User: The target is the histidine biosynthesis bifunctional protein HisIE from Candidatus Curtissbacteria.

Target sequence: MTERRILLSCADLNFTKFRQLSEDIIPANIFDSQTGHHLIQAFMNKDAVDLTLKTKEVYFWSRKEKSLWRKGETSGNKLIVNRIEVDCDRDSINIYVTATGPACHLGTISCFDVSSQG

Starting minibinder: GAGAAVSEELRRVIREFEADGSLSSRSVYKFLRALVEDFWFDGRVSTEAARRMLAVIERNPDNPSRMLRELKRIVEQ

Computed backbone of the complex, before any changes:
Amino acid sequence: MTERRILLSCADLNFTKFRQLSEDIIPANIFDSQTGHHLIQAFMNKDAVDLTLKTKEVYFWSRKEKSLWRKGETSGNKLIVNRIEVDCDRDSINIYVTATGPACHLGTISCFDVSSQG
Amino acid sequence: GAGAAVSEELRRVIREFEADGSLSSRSVYKFLRALVEDFWFDGRVSTEAARRMLAVIERNPDNPSRMLRELKRIVEQ
Repeated sequence: MTERRILLSCADLNFTKFRQLSEDIIPANIFDSQTGHHLIQAFMNKDAVDLTLKTKEVYFWSRKEKSLWRKGETSGNKLIVNRIEVDCDRDSINIYVTATGPACHLGTISCFDVSSQG
Repeated sequence: GAGAAVSEELRRVIREFEADGSLSSRSVYKFLRALVEDFWFDGRVSTEAARRMLAVIERNPDNPSRMLRELKRIVEQ
């Protein structure tokens, strides 16, 4: 039985576990709610999690640009949040979404590696 | 590219994970997956290098010692 729980607020997460490695961030994994397929892996900080909870659209933190970004902002393919689960270590989340278009052309290496052969 | 700078950051992260026994295998796995994707998205690692690193991570989901050892070989070459 899984020990994951529903994320209700940023207080459910420990953002400090990776502070010495990088910043106060956590990895986030995005899954298609209907298929279970893994779509995206990226980082979120506290502000990204707060905005994602508030808007039900997935926000990430860009370490390079030092800014938030919303997935689908450029492509128009939106990721609408259905639920968010906290890992038992409180240092990562799984976000289950409904995608309004193919997520693979959202520019992730995971999509590139698992995209259809044809 | 900036492969040398990225390799140094990855080497530092790998060494920190090796030294820090408090992080679970799951935490190591998820952070490294996200880190490799972040470097690739920003154009700091090639697609070829990212694929090699992701393959190592994906085949060692519950074995952080093996994962880190294999990643170390990639970034220290």

Advisor: Every structure and binding outcome here is a prediction drawn from a modelled interface, with nothing measured.

User: What happens when the binder's aspartate 38 is changed to leucine?

Advisor: Predicted binding is reduced. Asp38, in helix 2, rests against the target's Phe43 and forms a salt bridge with its Arg63. Leucine cannot pair with that positive charge, which may explain why the variant has no reliable placement. The starting design remains the template, the best design so far and the basis for the next replacement.

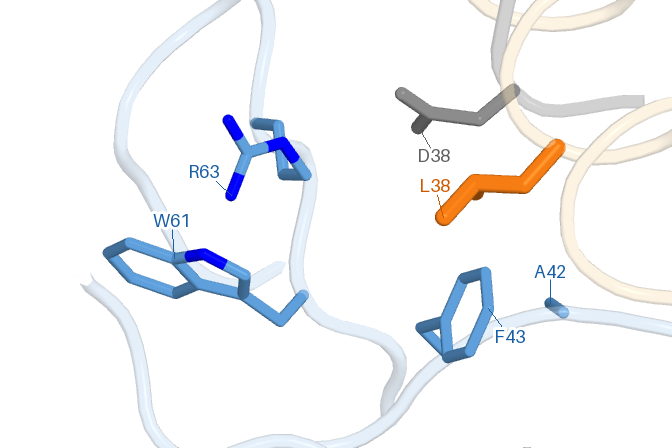
Aspartate 38 to leucine near target Phe43 and Arg63, with the old side chain gray, the new one orange and target residues blue. These views use one predicted model apiece and draw its polar contacts as dashes; some don't hold up in repeat predictions, and the text doesn't count them.

User: What about phenylalanine 31 to valine?

Advisor: That brings a large predicted loss. Phe31 reaches from helix 2 into a hydrophobic patch formed by target Phe18, Leu21, Ile25 and Phe43. Valine is probably too short to span it, and the variant's position on the target becomes uncertain.

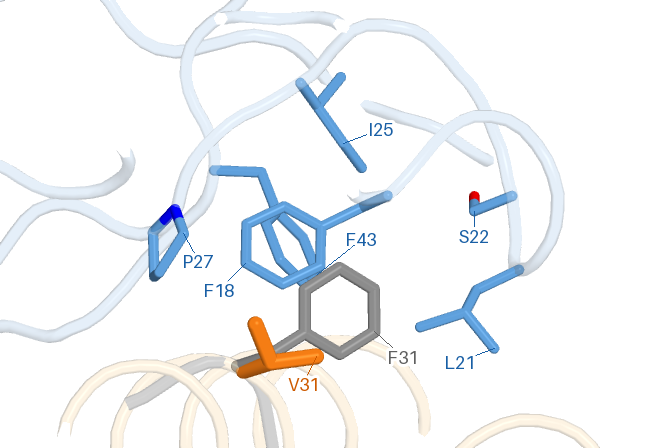
Phenylalanine 31 to valine, overlaid on the template's pose, among target Phe18, Leu21, Ile25 and Phe43.

User: And arginine 26 to isoleucine together with aspartate 42 to asparagine?

Advisor: The pair scores below the template. Both sit in helix 2, where Arg26 grazes target Asp87 and Cys88, and Asp42 lies against target Lys64. No dependable bound arrangement emerges. Removing complementary charges may matter, but neither replacement can be blamed individually.

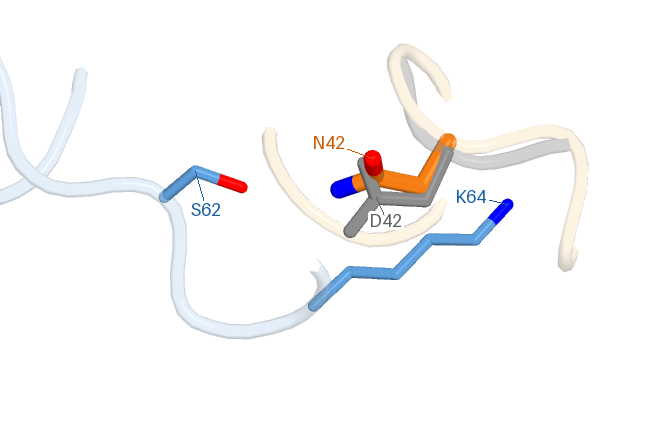
Aspartate 42 to asparagine, overlaid on the template's pose, near target Ser62 and Lys64.

User: How does threonine 47 to arginine fare?

Advisor: The modelled interaction gets much stronger, and this variant becomes the template. In helix 3, Arg47 leans on target Phe112 as threonine did, while binder Glu16 gains contact with target Gln20. A longer, positive side chain may suit the area around target Asp113, though the contacts do not explain so large a gain.

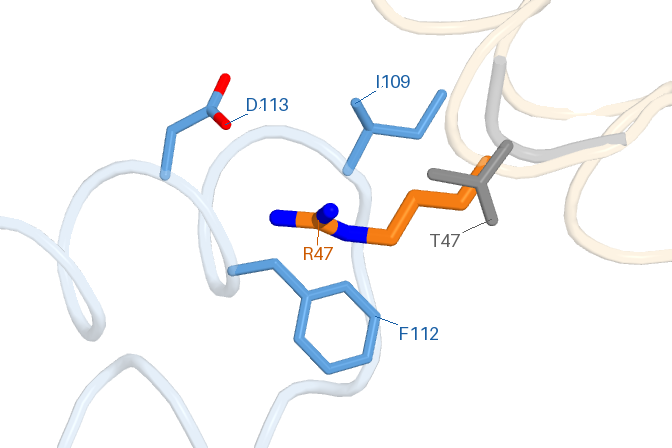
Threonine 47 to arginine beside target Ile109, Phe112 and Asp113.

User: What does leucine 35 to tyrosine do?

Advisor: It gives a predicted loss. Tyrosine keeps this helix 2 position against target Phe43 and adds packing and a hydrogen bond with target Arg63. However, binder Glu16 leaves target Gln20, and binder Ala34 leaves target Pro27. Accommodating the ring may cost more than the new bond returns.

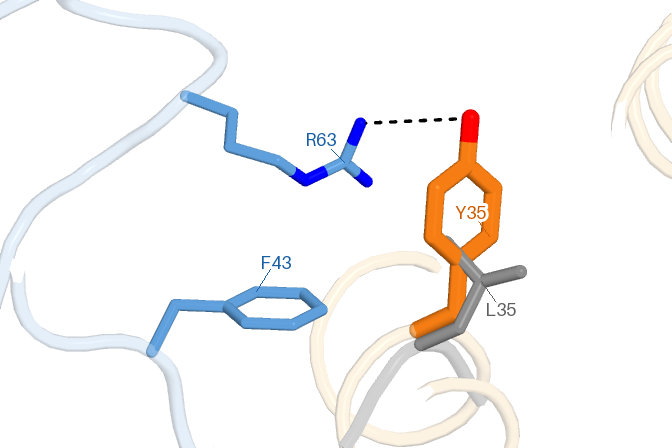
Leucine 35 to tyrosine with target Phe43 and Arg63.

User: What about valine 13 to alanine?

Advisor: Predicted binding is sharply reduced. Val13, in helix 1, sits against target Leu21, which alanine only brushes. Binder Arg12 also loses its hydrogen bond to that leucine's backbone, and binder Arg47 parts from target Phe112. In this template, valine may help hold other contacts in place.

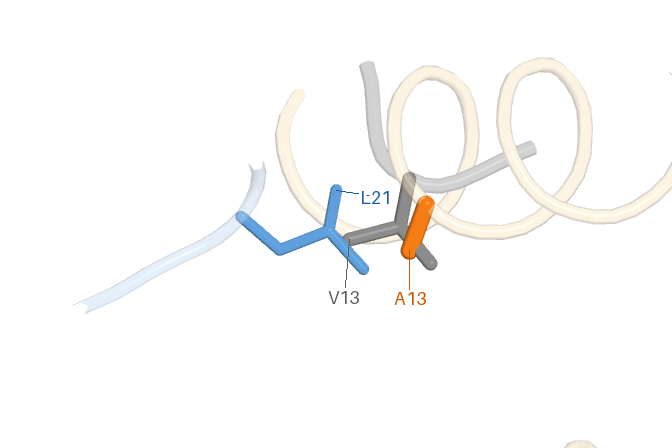
Valine 13 to alanine beside target Leu21.

User: And its neighbor, arginine 12 to alanine?

Advisor: This variant scores far below the template. Alanine cannot supply arginine's hydrogen bond to the backbone of target Leu21 and finds no lasting contact. Binder Glu16 and Phe17 also come away from that leucine, and binder Glu37 loses its hydrogen bond to target Gln41. Arg12 therefore seems to tether helix 1.

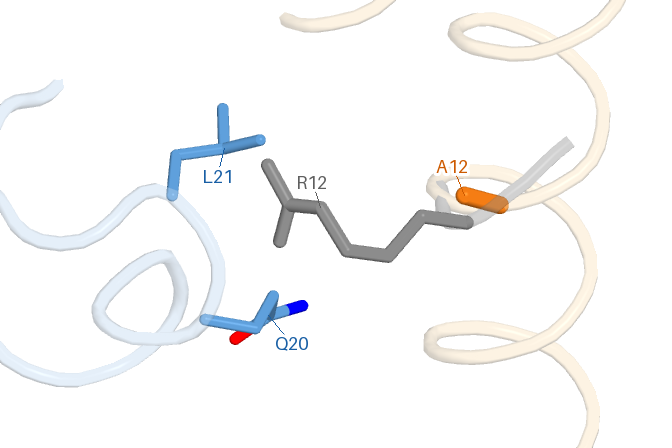
Arginine 12 to alanine near target Gln20 and Leu21.

User: What follows from alanine 34 to tyrosine?

Advisor: The modelled interaction gets much weaker. Ala34, in helix 2, fits against target Pro27, Ala42 and Phe43. Tyrosine touches target Pro27, Gln41 and Phe43, but the binder shifts and, despite fresh contacts elsewhere, loses its Arg12 tether. The ring is probably too bulky for this close approach.

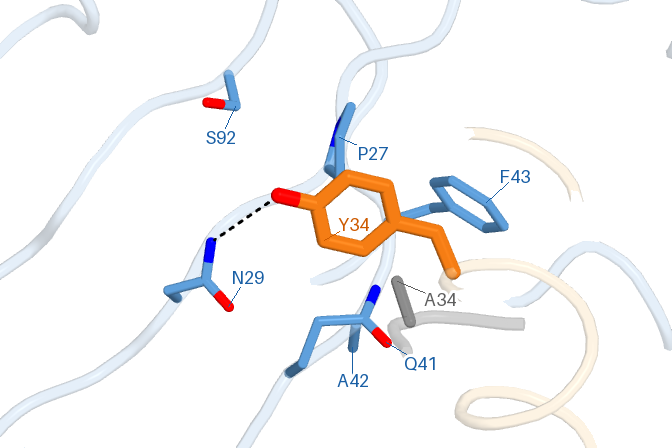
Alanine 34 to tyrosine among target Pro27, Gln41, Ala42 and Phe43.

User: How about glutamate 37 to tryptophan?

Advisor: Predicted binding is improved, and the replacement joins Arg47 in the template. Glu37, in helix 2, hydrogen bonds to target Gln41 and touches target Ile109. Tryptophan gives up that bond but spreads across the target's His38, Ile40, Gln41, Cys111 and Phe112, while binder Phe41 gains contact with target Ile40. The broader packing apparently outweighs the loss of hydrogen bonds from binder Ser24 and Ser27 to target Asp89.

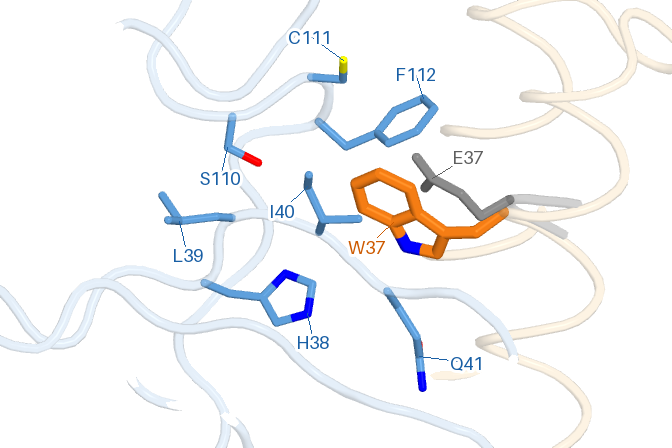
Glutamate 37 to tryptophan among target His38, Ile40, Gln41, Cys111 and Phe112.

User: What about phenylalanine 17 to alanine combined with lysine 30 to histidine?

Advisor: Together they give a predicted gain, and both enter the template. Position 17, in helix 1, only skims target Leu21 before and after. In helix 2, Lys30 forms salt bridges with target Asp87 and Asp91, whereas His30 rests on target Pro27. Binder Ser24 and Ser27 recover their hydrogen bonds to target Asp89, which may offset the lost charge pairing. The credit cannot be divided between the replacements.

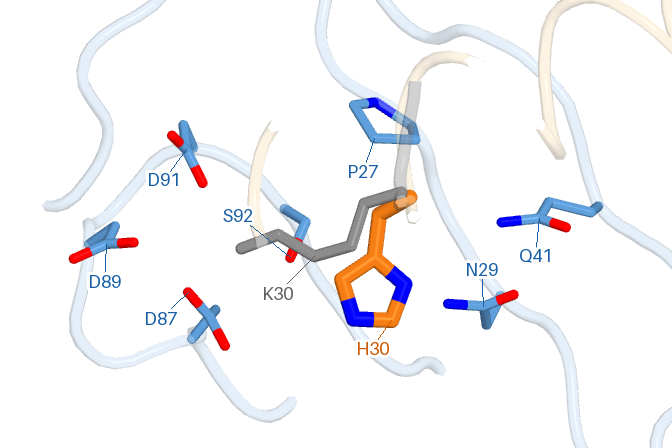
Lysine 30 to histidine near target Pro27, Asp87, Asp89 and Asp91.

User: What does serine 22 to aspartate do?

Advisor: Predicted binding is essentially unchanged, so the template keeps serine. Either residue in this binder loop hardly reaches target Lys17, probably leaving the added negative charge too peripheral to help.

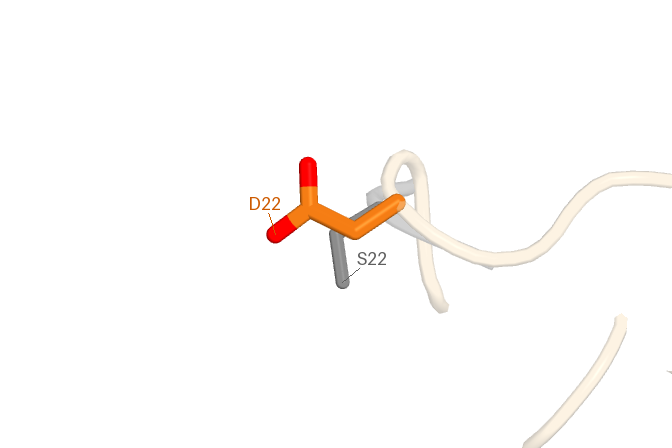
Serine 22 to aspartate, with no target residue near enough to draw.

User: And phenylalanine 41 to valine with arginine 47 to asparagine?

Advisor: The predicted loss is large. Phe41, in helix 2, lies against target Ile40, Ala42 and Trp69, and valine maintains none of those contacts. Arg47, which in this template hydrogen bonds to the backbone of target Ile109, gives way to an asparagine that just grazes target Phe112 and Ser116. Both side chains lose reach, and either or both could be responsible.

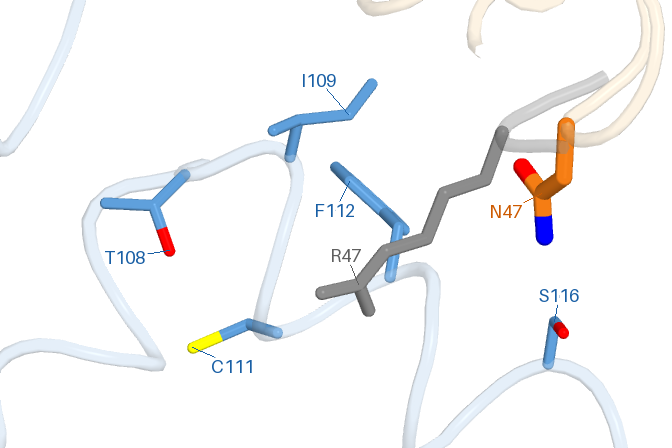
Arginine 47 to asparagine near target Ile109, Phe112 and Ser116.

User: How does arginine 33 to aspartate compare?

Advisor: It scores far below the template. Arg33, in helix 2, lies along target Gln41 and hydrogen bonds to it. With aspartate, the binder cannot be placed reliably. The shorter, oppositely charged side chain probably cannot reproduce that combination of packing and bonding.

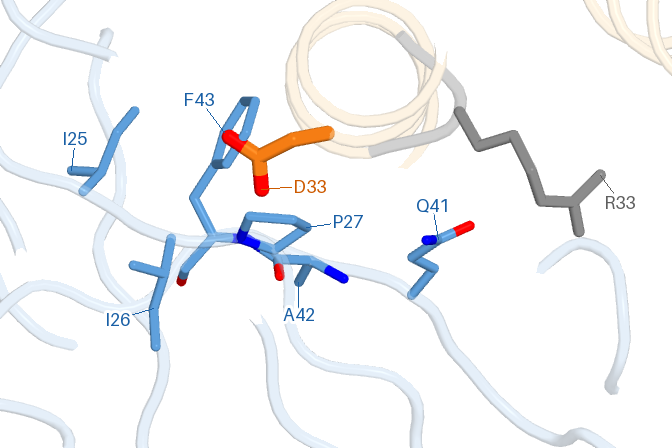
Arginine 33 to aspartate, overlaid on the template's pose, near target Pro27, Gln41 and Phe43.

User: What does valine 13 to alanine do in the current template?

Advisor: This time predicted binding is about the same, and valine stays. Alanine again loosens the contact with target Leu21, but binder Arg12 keeps its bond, binder Glu16 meets that leucine, and binder Trp40 meets target Phe112. These contacts may compensate, suggesting that the need for valine depends on the surrounding design.

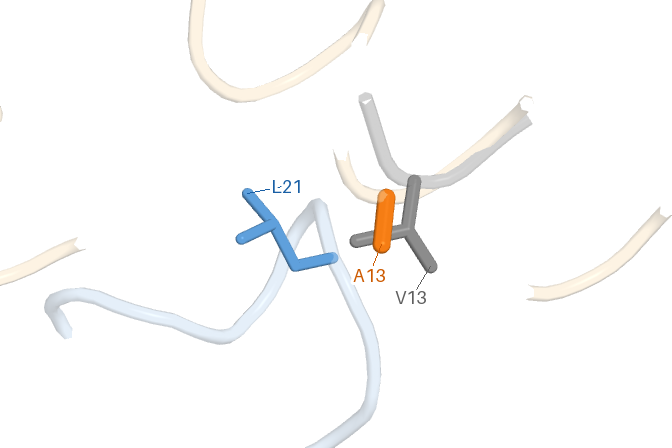
Valine 13 to alanine in the current template, beside target Leu21.

User: What about glutamate 9 to aspartate?

Advisor: The modelled interaction weakens greatly. Glu9, in helix 1, forms a salt bridge with target Arg63, while aspartate holds no stable contact. The binder shifts, with its Ser27 losing target Asp89 and its Trp37 losing target His38. Since the charge is preserved, the shorter reach is the likely cause.

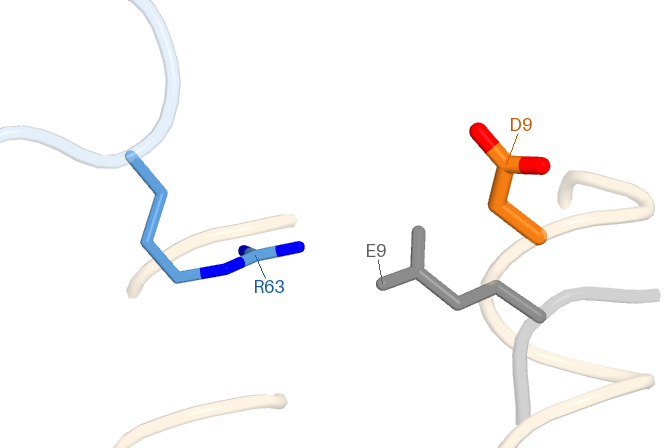
Glutamate 9 to aspartate with target Arg63.

User: And phenylalanine 31 to leucine?

Advisor: Predicted binding is reduced. Leucine retains target Phe18 and Leu21 but misses target Ser22, Ile25 and Phe43, and binder Arg12 and Val13 switch from target Leu21 to Gln20. Together with the valine result, this suggests that the patch needs the ring's breadth as well as its hydrophobicity.

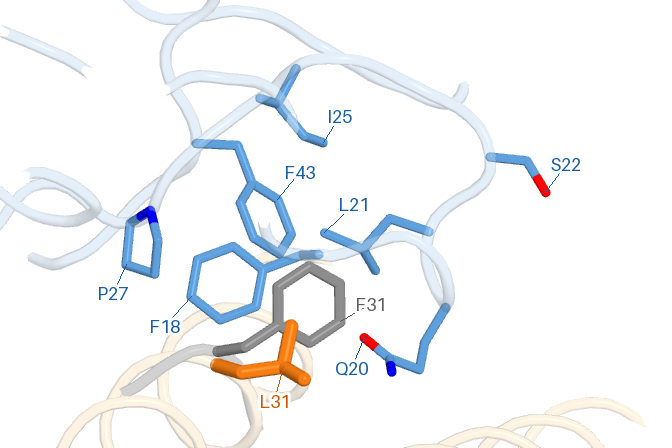
Phenylalanine 31 to leucine among target Phe18, Leu21, Ile25 and Phe43.

User: What happens with aspartate 42 to valine?

Advisor: It scores about level with the template, which keeps aspartate. Valine rests against target Lys64 just as aspartate does, so the negative charge appears dispensable. That casts some suspicion on position 26 in the earlier pair, although the template differs and asparagine is untested alone.

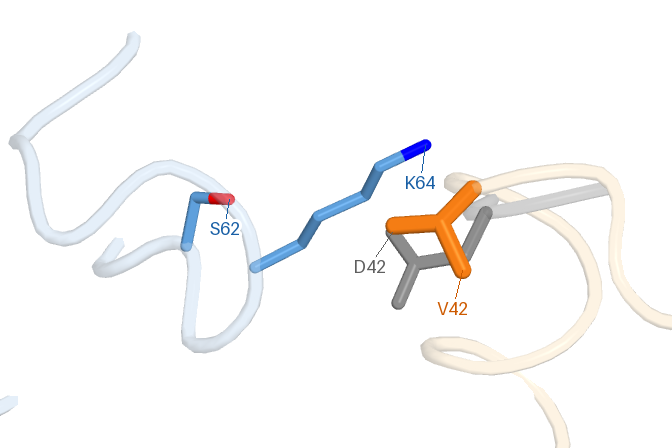
Aspartate 42 to valine beside target Ser62 and Lys64.

User: How does alanine 34 to tyrosine fare in this template?

Advisor: Again there is a large predicted loss. Alanine touches target Pro27 and Phe43, and tyrosine adds further packing plus hydrogen bonds to the target's Asn29 and Ala28 backbone. Yet the binder moves, and its Ser24 and Ser27 lose their bonds to target Asp89. In both templates, bulk here seems to unsettle the wider interface.

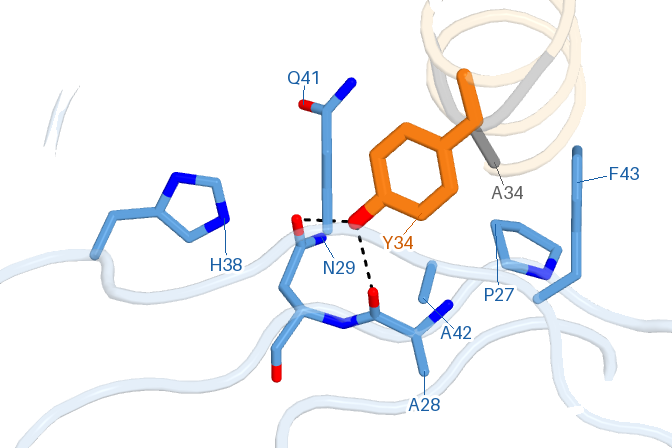
Alanine 34 to tyrosine near target Pro27, Ala28, Asn29 and Phe43.

User: What about serine 24 to arginine?

Advisor: The modelled interaction gets weaker. Ser24, in the loop before helix 2, hydrogen bonds to target Asp89. Arginine finds no steady partner despite its complementary charge, and binder Leu23 loses target Lys17, Phe18 and Leu21. A small polar residue probably lets this loop sit closer.

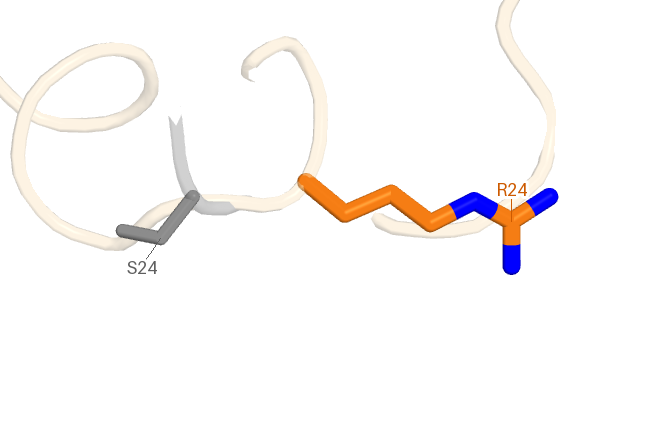
Serine 24 to arginine, with the template overlaid on the variant's pose and no target residue near enough to draw.

User: Which design comes out best overall?

Advisor: The best carries threonine 47 to arginine, glutamate 37 to tryptophan, phenylalanine 17 to alanine and lysine 30 to histidine. It scores far above the start, and its interface is predicted with confidence.

Final sequence: GAGAAVSEELRRVIREAEADGSLSSRSVYHFLRALVWDFWFDGRVSREAARRMLAVIERNPDNPSRMLRELKRIVEQ

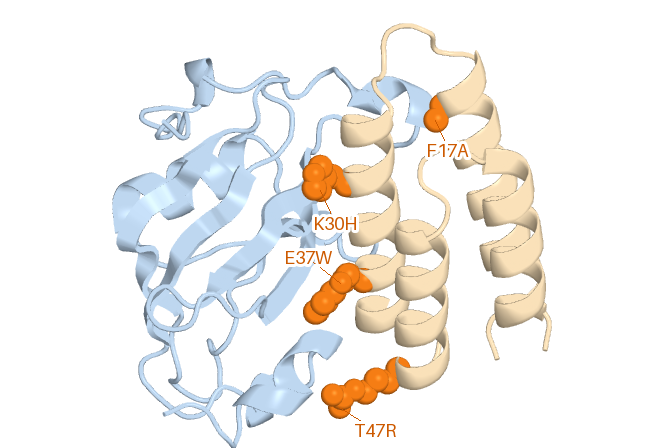
The final complex, with the target pale blue, the binder pale orange and side chains that differ from the start as orange spheres.

User: What does this target want from a binder?

Advisor: The predictions favor an interface centered on helix 2, with aromatic rings where there is surface to cover. Binder Phe31 spans the target's Phe18, Leu21, Ile25 and Phe43, and binder Trp37 covers its His38, Ile40 and Gln41. Between them, binder position 34 does better small. The binder's Phe41 and His30 also appear useful, though their evidence comes from paired replacements.

Around that core, the predictions favor polar side chains of suitable length: binder Glu9 and Asp38 for target Arg63, binder Arg33 for target Gln41, and binder Ser24 for target Asp89. The binder's Arg12 and Arg47 reach the target backbone at Leu21 and Ile109, respectively. Binder positions 22 and 42 look more tolerant, while position 13 depends on context.

The replacements to avoid are those that shrink the binder's Phe31, shorten its long polar anchors, remove the charge at 38, or add bulk at 24, 34 or 35. Even a new hydrogen bond can accompany a predicted loss when established contacts give way elsewhere.